# A minibinder against a Caloramator ROK family protein

The surface this binder covers is mostly helical. Small alanines lie among larger nonpolar side chains, with an arginine and a tyrosine alongside and loops nearby. It belongs to a ROK family protein from an unclassified Caloramator, possibly a single domain of it.

Target sequence: MTIHELSLMGDERAICAINRAAEYLGLAVANLINTFNPQLIVLGGDLIDVNDYYLNGTIENAKKYALPDLYESCTIKRADTKGDAIIKGATVLVLDNLFDNI

Starting binder, 85 residues: SNGIVDQIVDHPINVIRSLISAVVKKLEKKGQGKKAKRFGKSSLQKLDNAIKAIDNIDPDDSDARIDAAFALLFSIIDDAKEALH

Co-folded model of the target and the binder:
Amino acid sequence: MTIHELSLMGDERAICAINRAAEYLGLAVANLINTFNPQLIVLGGDLIDVNDYYLNGTIENAKKYALPDLYESCTIKRADTKGDAIIKGATVLVLDNLFDNI
Amino acid sequence: SNGIVDQIVDHPINVIRSLISAVVKKLEKKGQGKKAKRFGKSSLQKLDNAIKAIDNIDPDDSDARIDAAFALLFSIIDDAKEALH
Repeated sequence: MTIHELSLMGDERAICAINRAAEYLGLAVANLINTFNPQLIVLGGDLIDVNDYYLNGTIENAKKYALPDLYESCTIKRADTKGDAIIKGATVLVLDNLFDNI
Repeated sequence: SNGIVDQIVDHPINVIRSLISAVVKKLEKKGQGKKAKRFGKSSLQKLDNAIKAIDNIDPDDSDARIDAAFALLFSIIDDAKEALH
């Protein structure tokens, strides 16, 4: 049984783990925003793709730690499954715009 | 319990792989192929060493294993900043 399925059933350990992961991933996203001033960050992975609580928690934590002006100029969205995009685990970055401001 | 922690430890590792690939591609587009190769090899070596270090941490010490994975991610973000200057 996946962590996603457990969280939907109200399993407290799965929900706590997702909250903790969202805090860490959100902090990582905020660090990318603050370091690179990107216009777009795309998140993907097995859990991000299916669990809106994880995605939204990640975005909320990114907002908390990112510089406000940089956060507001950055779009954070879920990866599209079209084409040959390979997404494993939690995260894929769309990085062309990430580095245009450097 | 350990299954949940393993899934969370994989998150920063996947971010690291994506970031390494993206930095290498950016450096190659800038005509900095030598720098791209050096960054890629150095970063993948850091990743391999960190995975081995995490494997040596007590499997029941979930906090330490997760902290180590994210510490590597932040280190690679710093390396990417330097490489792209």

The binder meets the target mainly through its first and third helices. All structures and binding effects here are model predictions, and experiments might show something different.

## A22L and N56K

Swapping A22L and N56K is predicted to stabilize the complex greatly. Binder A22 rests against target L95, whereas the larger leucine finds no steady partner. Position 56, in the second helix, has none before or after, and binder L84 loses target I102. The contacts leave the gain unexplained, but this design becomes the current lead.

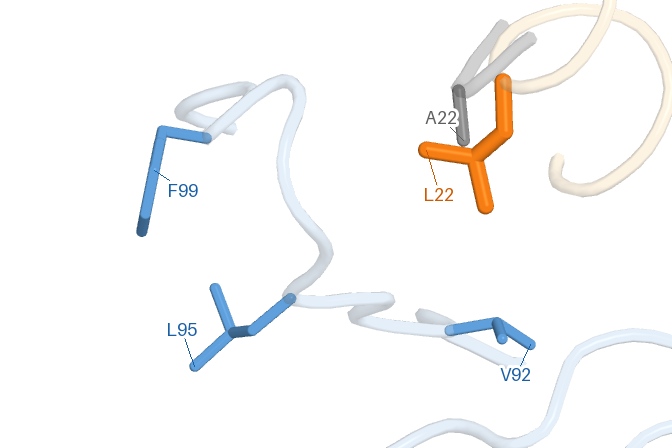
A22L near target V92, L95 and F99, with the old side chain gray, the new one orange and target residues blue. In every panel, a dashed line is a polar contact in that particular model; the discussion ignores those that don't recur across predictions.

## I8W and L84Y

I8W with L84Y is expected to hurt considerably. In the first helix, tryptophan touches the same target residues as isoleucine: I3, A17, I18, A21 and L47. Tyrosine likewise stays on target F36. However, binder H11 loses its hydrogen bond to the target G44 backbone, and binder I66 leaves target A17. The extra bulk may push neighbors out of place.

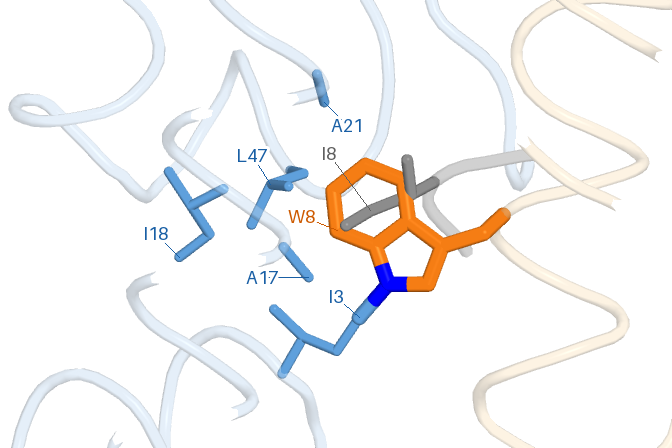
I8W with target I3, A17, I18, A21 and L47.

## I16T and K26Q

Predicted affinity increases with I16T and K26Q, both in the first helix. Position 16 makes no steady target contact either way. Position 26 trades a salt bridge with target D100 for packing on F99, and binder S18 gains a hydrogen bond to the target T91 backbone. Either swap could be responsible, and both join the current lead.

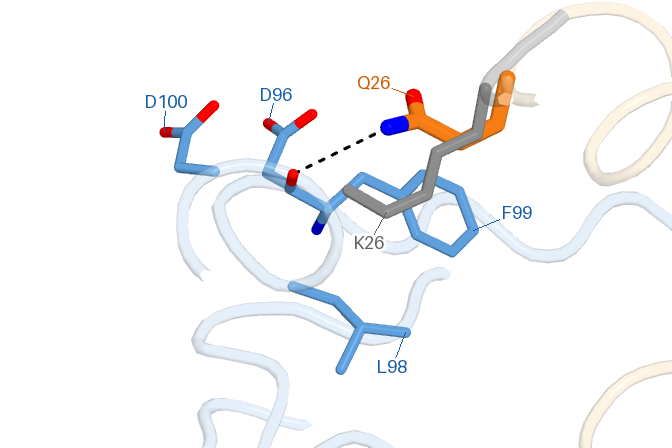
K26Q with target D96, L98, F99 and D100.

## I4F and I77K

The I4F and I77K design is predicted to destabilize the complex severely. At loop position 4, phenylalanine keeps target I3 but exchanges L6 for A17. In the third helix, lysine abandons target A28 and L32 for T35, and the whole binder shifts. A charge plausibly suits that nonpolar patch poorly, though the phenylalanine may contribute.

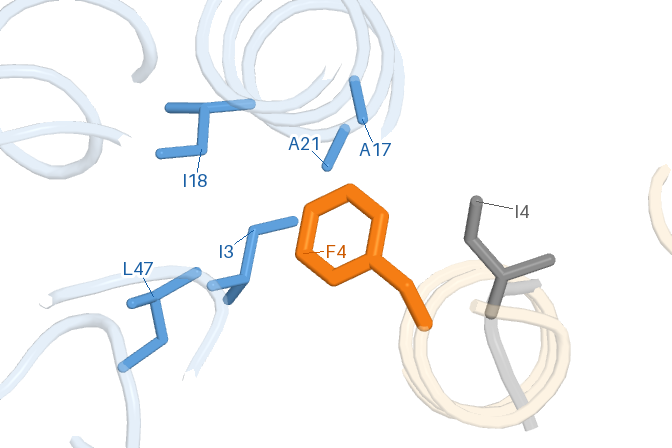
I4F with target I3, A17, I18, A21 and L47, the old binder laid onto the new pose.

## H11I and D63Y

Together, H11I and D63Y are expected to reduce affinity sharply. Binder H11 hydrogen-bonds to target Y54, T91 and the G44 backbone while packing against I48. Isoleucine keeps only nonpolar contact with Y54. Tyrosine at 63 touches target C16 and R20 but forfeits the aspartate's salt bridge to R20. Either loss of polar pairing could matter.

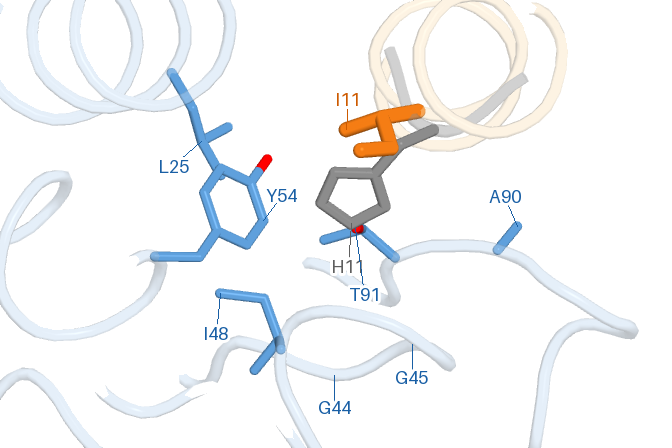
H11I with target L25, G44, G45, I48, Y54, A90 and T91.

## I8V and F70N

Combining I8V and F70N is predicted to be highly damaging. No reliable pose emerges, so the new contacts are unknown. In the current lead, binder I8 fills the patch around target A17 and I18, and binder F70 covers target A21, Y24 and L25. Both swaps remove nonpolar surface, a likely cause.

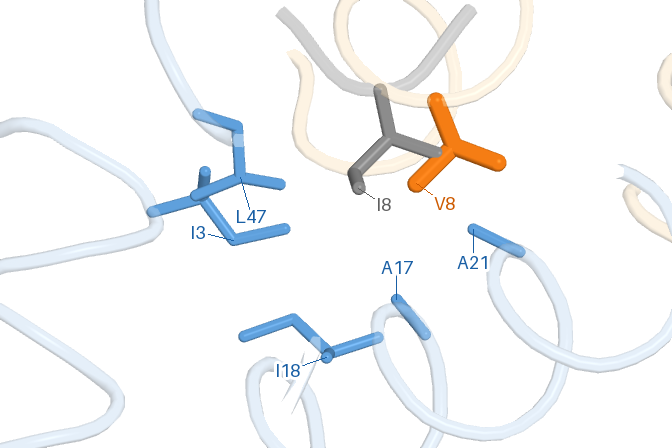
I8V with target I3, A17, I18, A21 and L47.

## L22R and D63E

L22R and D63E are predicted to be tolerated, without displacing the current lead. Binder L22, which by now packs on target L93, gives way to an arginine lying against V94 and F99. Glutamate at 63 preserves the salt bridge with target R20, suggesting that either acid can serve.

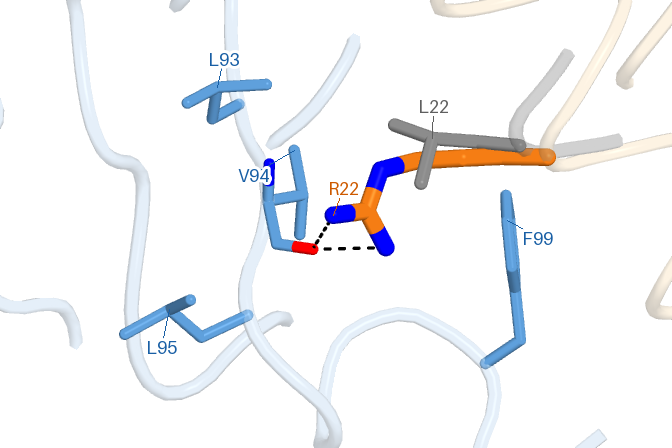
L22R with target L93, V94, L95 and F99.

## K30R and L73F

Predicted affinity decreases steeply with K30R and L73F. Binder K30 has no steady partner, and arginine only grazes target F99 and I102. Phenylalanine at 73 sits on target A28, as leucine does. The ring may be too bulky there, but the contacts show no clear cause.

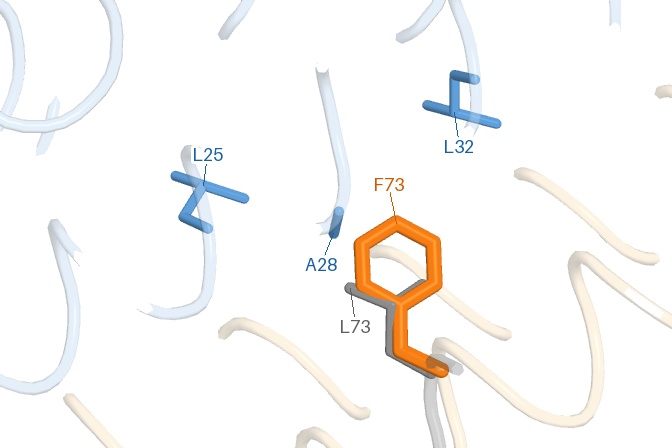
L73F with target L25, A28 and L32.

## H11L and P59D

The pair H11L and P59D is expected to hurt badly. Leucine packs on target L25 and Y54 but cannot form the histidine's hydrogen bonds. Binder S18 also loses its bond to target T91. Loop position 59 has no steady target contact in either form, so the histidine is the likelier explanation.

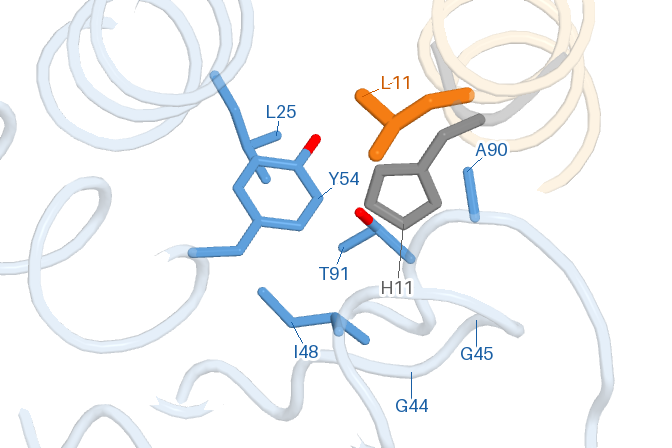
H11L with target L25, G44, G45, I48, Y54, A90 and T91.

## I4P and V15L

With I4P and V15L, predicted affinity is essentially unchanged. Proline retains the isoleucine's contacts with target I3 and L6. Leucine at 15 extends from target T91 to A90 and V92, yet the wider contact brings no net benefit, and the current lead stays.

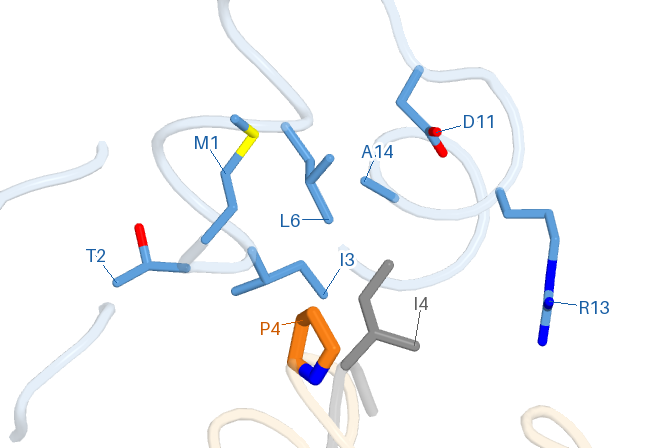
I4P with target M1, T2, I3, L6, D11, R13 and A14.

## L22Q and S62A

L22Q with S62A is predicted to leave the complex about as stable. Glutamine replaces packing on target L93 with hydrogen bonds to the backbone of L93 and L95, perhaps an even trade. Position 62 makes no steady target contact as serine or alanine. Neither swap is kept.

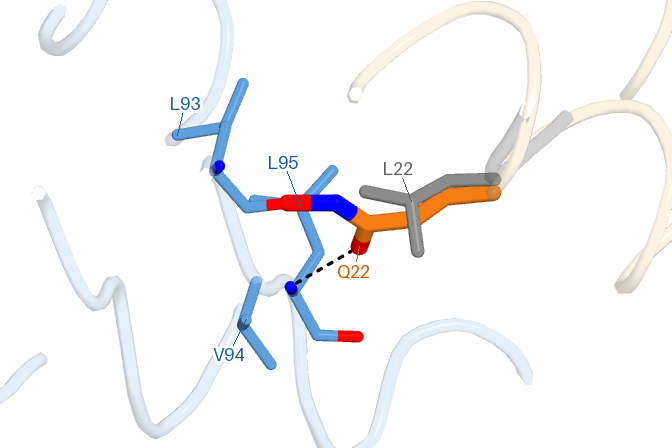
L22Q with target L93, V94 and L95.

## S18L and I66Y

Introducing S18L and I66Y is predicted to destabilize the complex greatly, leaving no dependable pose. Leucine lacks the hydroxyl that binder S18 offers the target T91 backbone. Tyrosine is much larger than binder I66, which fits against target A17, R20 and Y24. A lost bond, crowding or both may be at work.

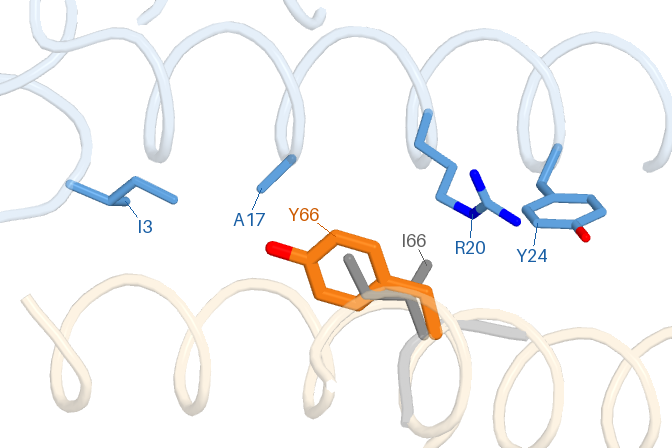
I66Y with target I3, A17, R20 and Y24, the variant laid onto the earlier design's pose.

## Q7A and F74M

Q7A and F74M are expected neither to help nor to hurt. Position 7 is marginal, brushing target I3 before and L47 after. Methionine reproduces the packing of binder F74 on target Y24, L27 and A28, so a ring seems unnecessary here. The current lead stands.

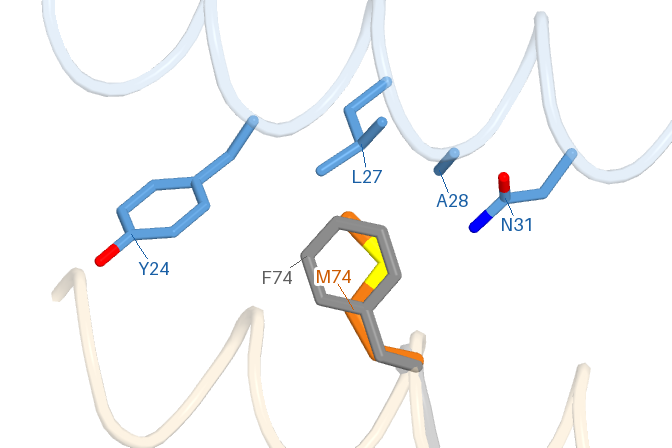
F74M with target Y24, L27, A28 and N31.

## Q26M and F70A

Predicted affinity decreases drastically with Q26M and F70A, and the binder cannot be placed with confidence. Binder Q26 normally rests on target F99. Alanine at 70 removes the ring covering target A21, Y24 and L25. The earlier F70N design also lacks a reliable pose, which points to that ring, although neither design isolates it.

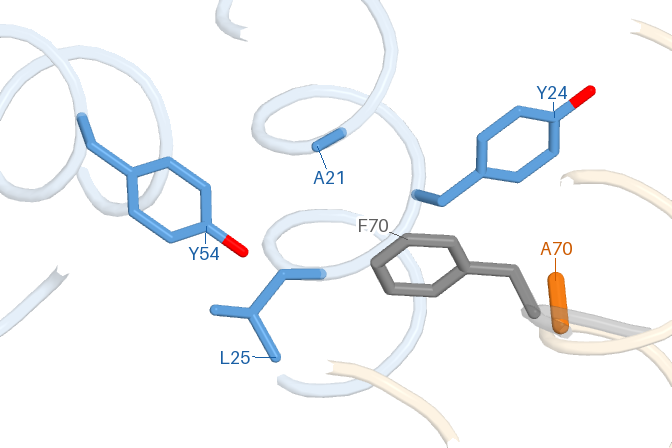
F70A with target A21, Y24, L25 and Y54.

## H11M and L22V

H11M plus L22V is predicted to be very damaging. Methionine touches only target L25, and valine at 22 lets go of target L93. As with isoleucine and leucine at 11, binder S18 loses its hydrogen bond and binder I66 leaves target A17. This pattern suggests that the histidine helps seat both helices.

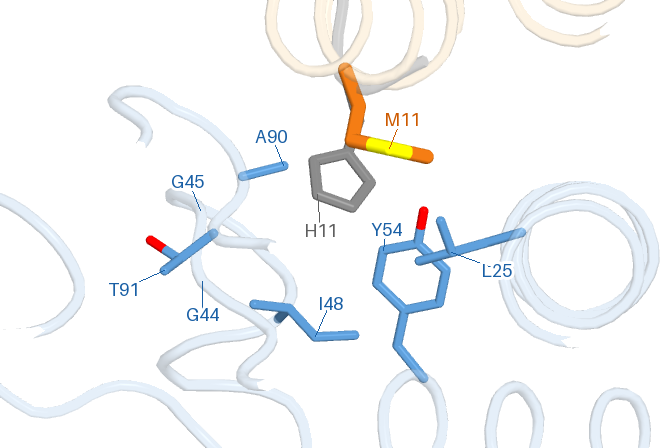
H11M with target L25, G44, G45, I48, Y54, A90 and T91.

## L19I and I66V

The conservative swaps L19I and I66V are expected to reduce affinity substantially. Position 19 goes from skimming target L32 to packing on L32 and L93. The shorter valine at 66 keeps target Y24 but loses A17 and R20, a gap that may outweigh the added packing.

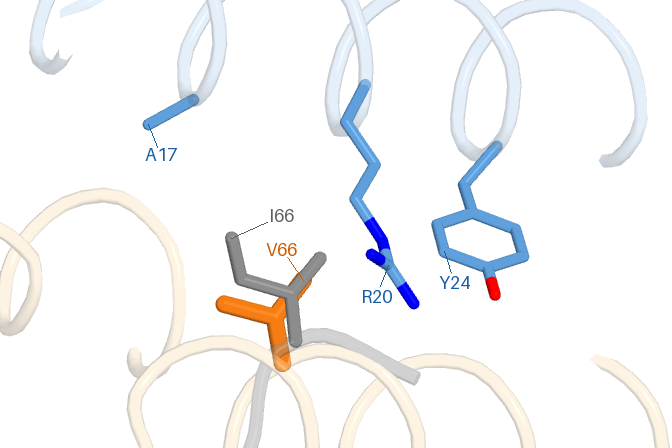
I66V with target A17, R20 and Y24.

## K30L and I66Y

K30L with I66Y is predicted to destabilize the complex markedly. Position 30 remains without a steady partner. Tyrosine keeps target R20 and Y24 but loses A17, and the binder shifts, breaking the backbone hydrogen bonds made by its H11 and S18. Taken with the valine design, this suggests that position 66 needs a close fit.

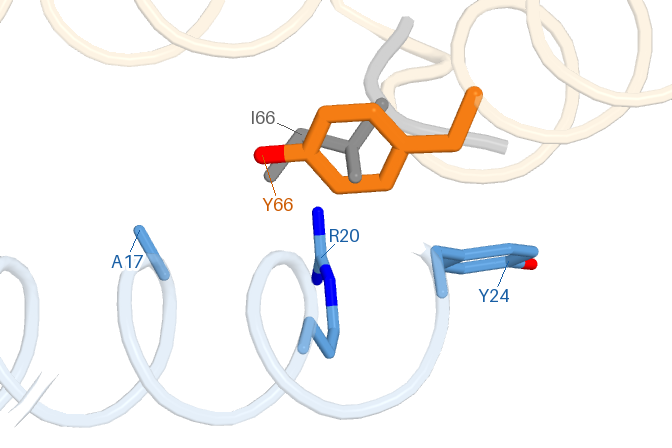
I66Y with target A17, R20 and Y24.

## Q26T and F74I

Q26T and F74I are predicted to be tolerated, with no gain over the current lead. Threonine leaves target F99 and just reaches L98, which binder L22 now packs against. Isoleucine at 74 loses target A28 and only brushes Y24 and L27. Both positions appear forgiving.

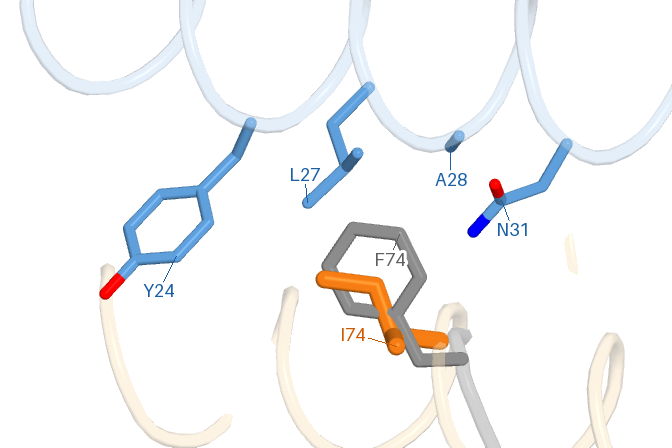
F74I with target Y24, L27, A28 and N31.

## What this target wants

The best design carries A22L, N56K, I16T and K26Q. Its interface is modelled with confidence, and its predicted affinity is far above that of the starting binder.

Final sequence: SNGIVDQIVDHPINVTRSLISLVVKQLEKKGQGKKAKRFGKSSLQKLDNAIKAIDKIDPDDSDARIDAAFALLFSIIDDAKEALH

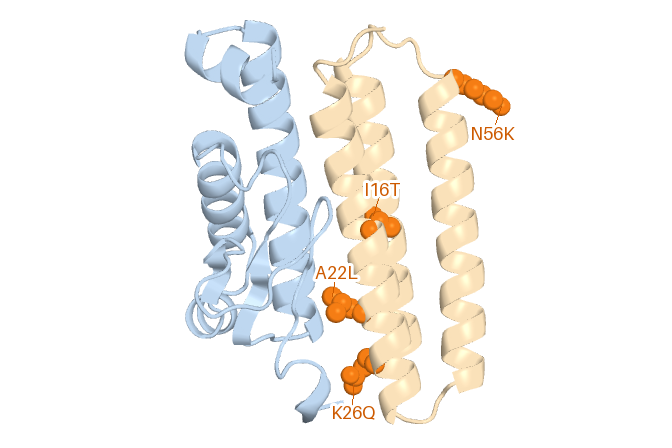
The whole final complex, with the target pale blue, the binder pale orange and the side chains that differ from the start as orange spheres.

Because swaps come in pairs, preferences at single positions are inferences. The predictions favor a nonpolar core of binder I8, I66, F70, L73 and I77, spread over the target helix from A17 to L32. They also favor histidine at binder position 11 for target G44, Y54 and T91, serine at 18 for the T91 backbone, and an acid at 63 facing target R20.

Binder positions 4, 7, 15, 22, 26, 62 and 74 accept some variation. The swaps to avoid, by these predictions, are those that make position 11 nonpolar, remove the ring at 70, resize 8 or 66, enlarge 73 or put a charge at 77.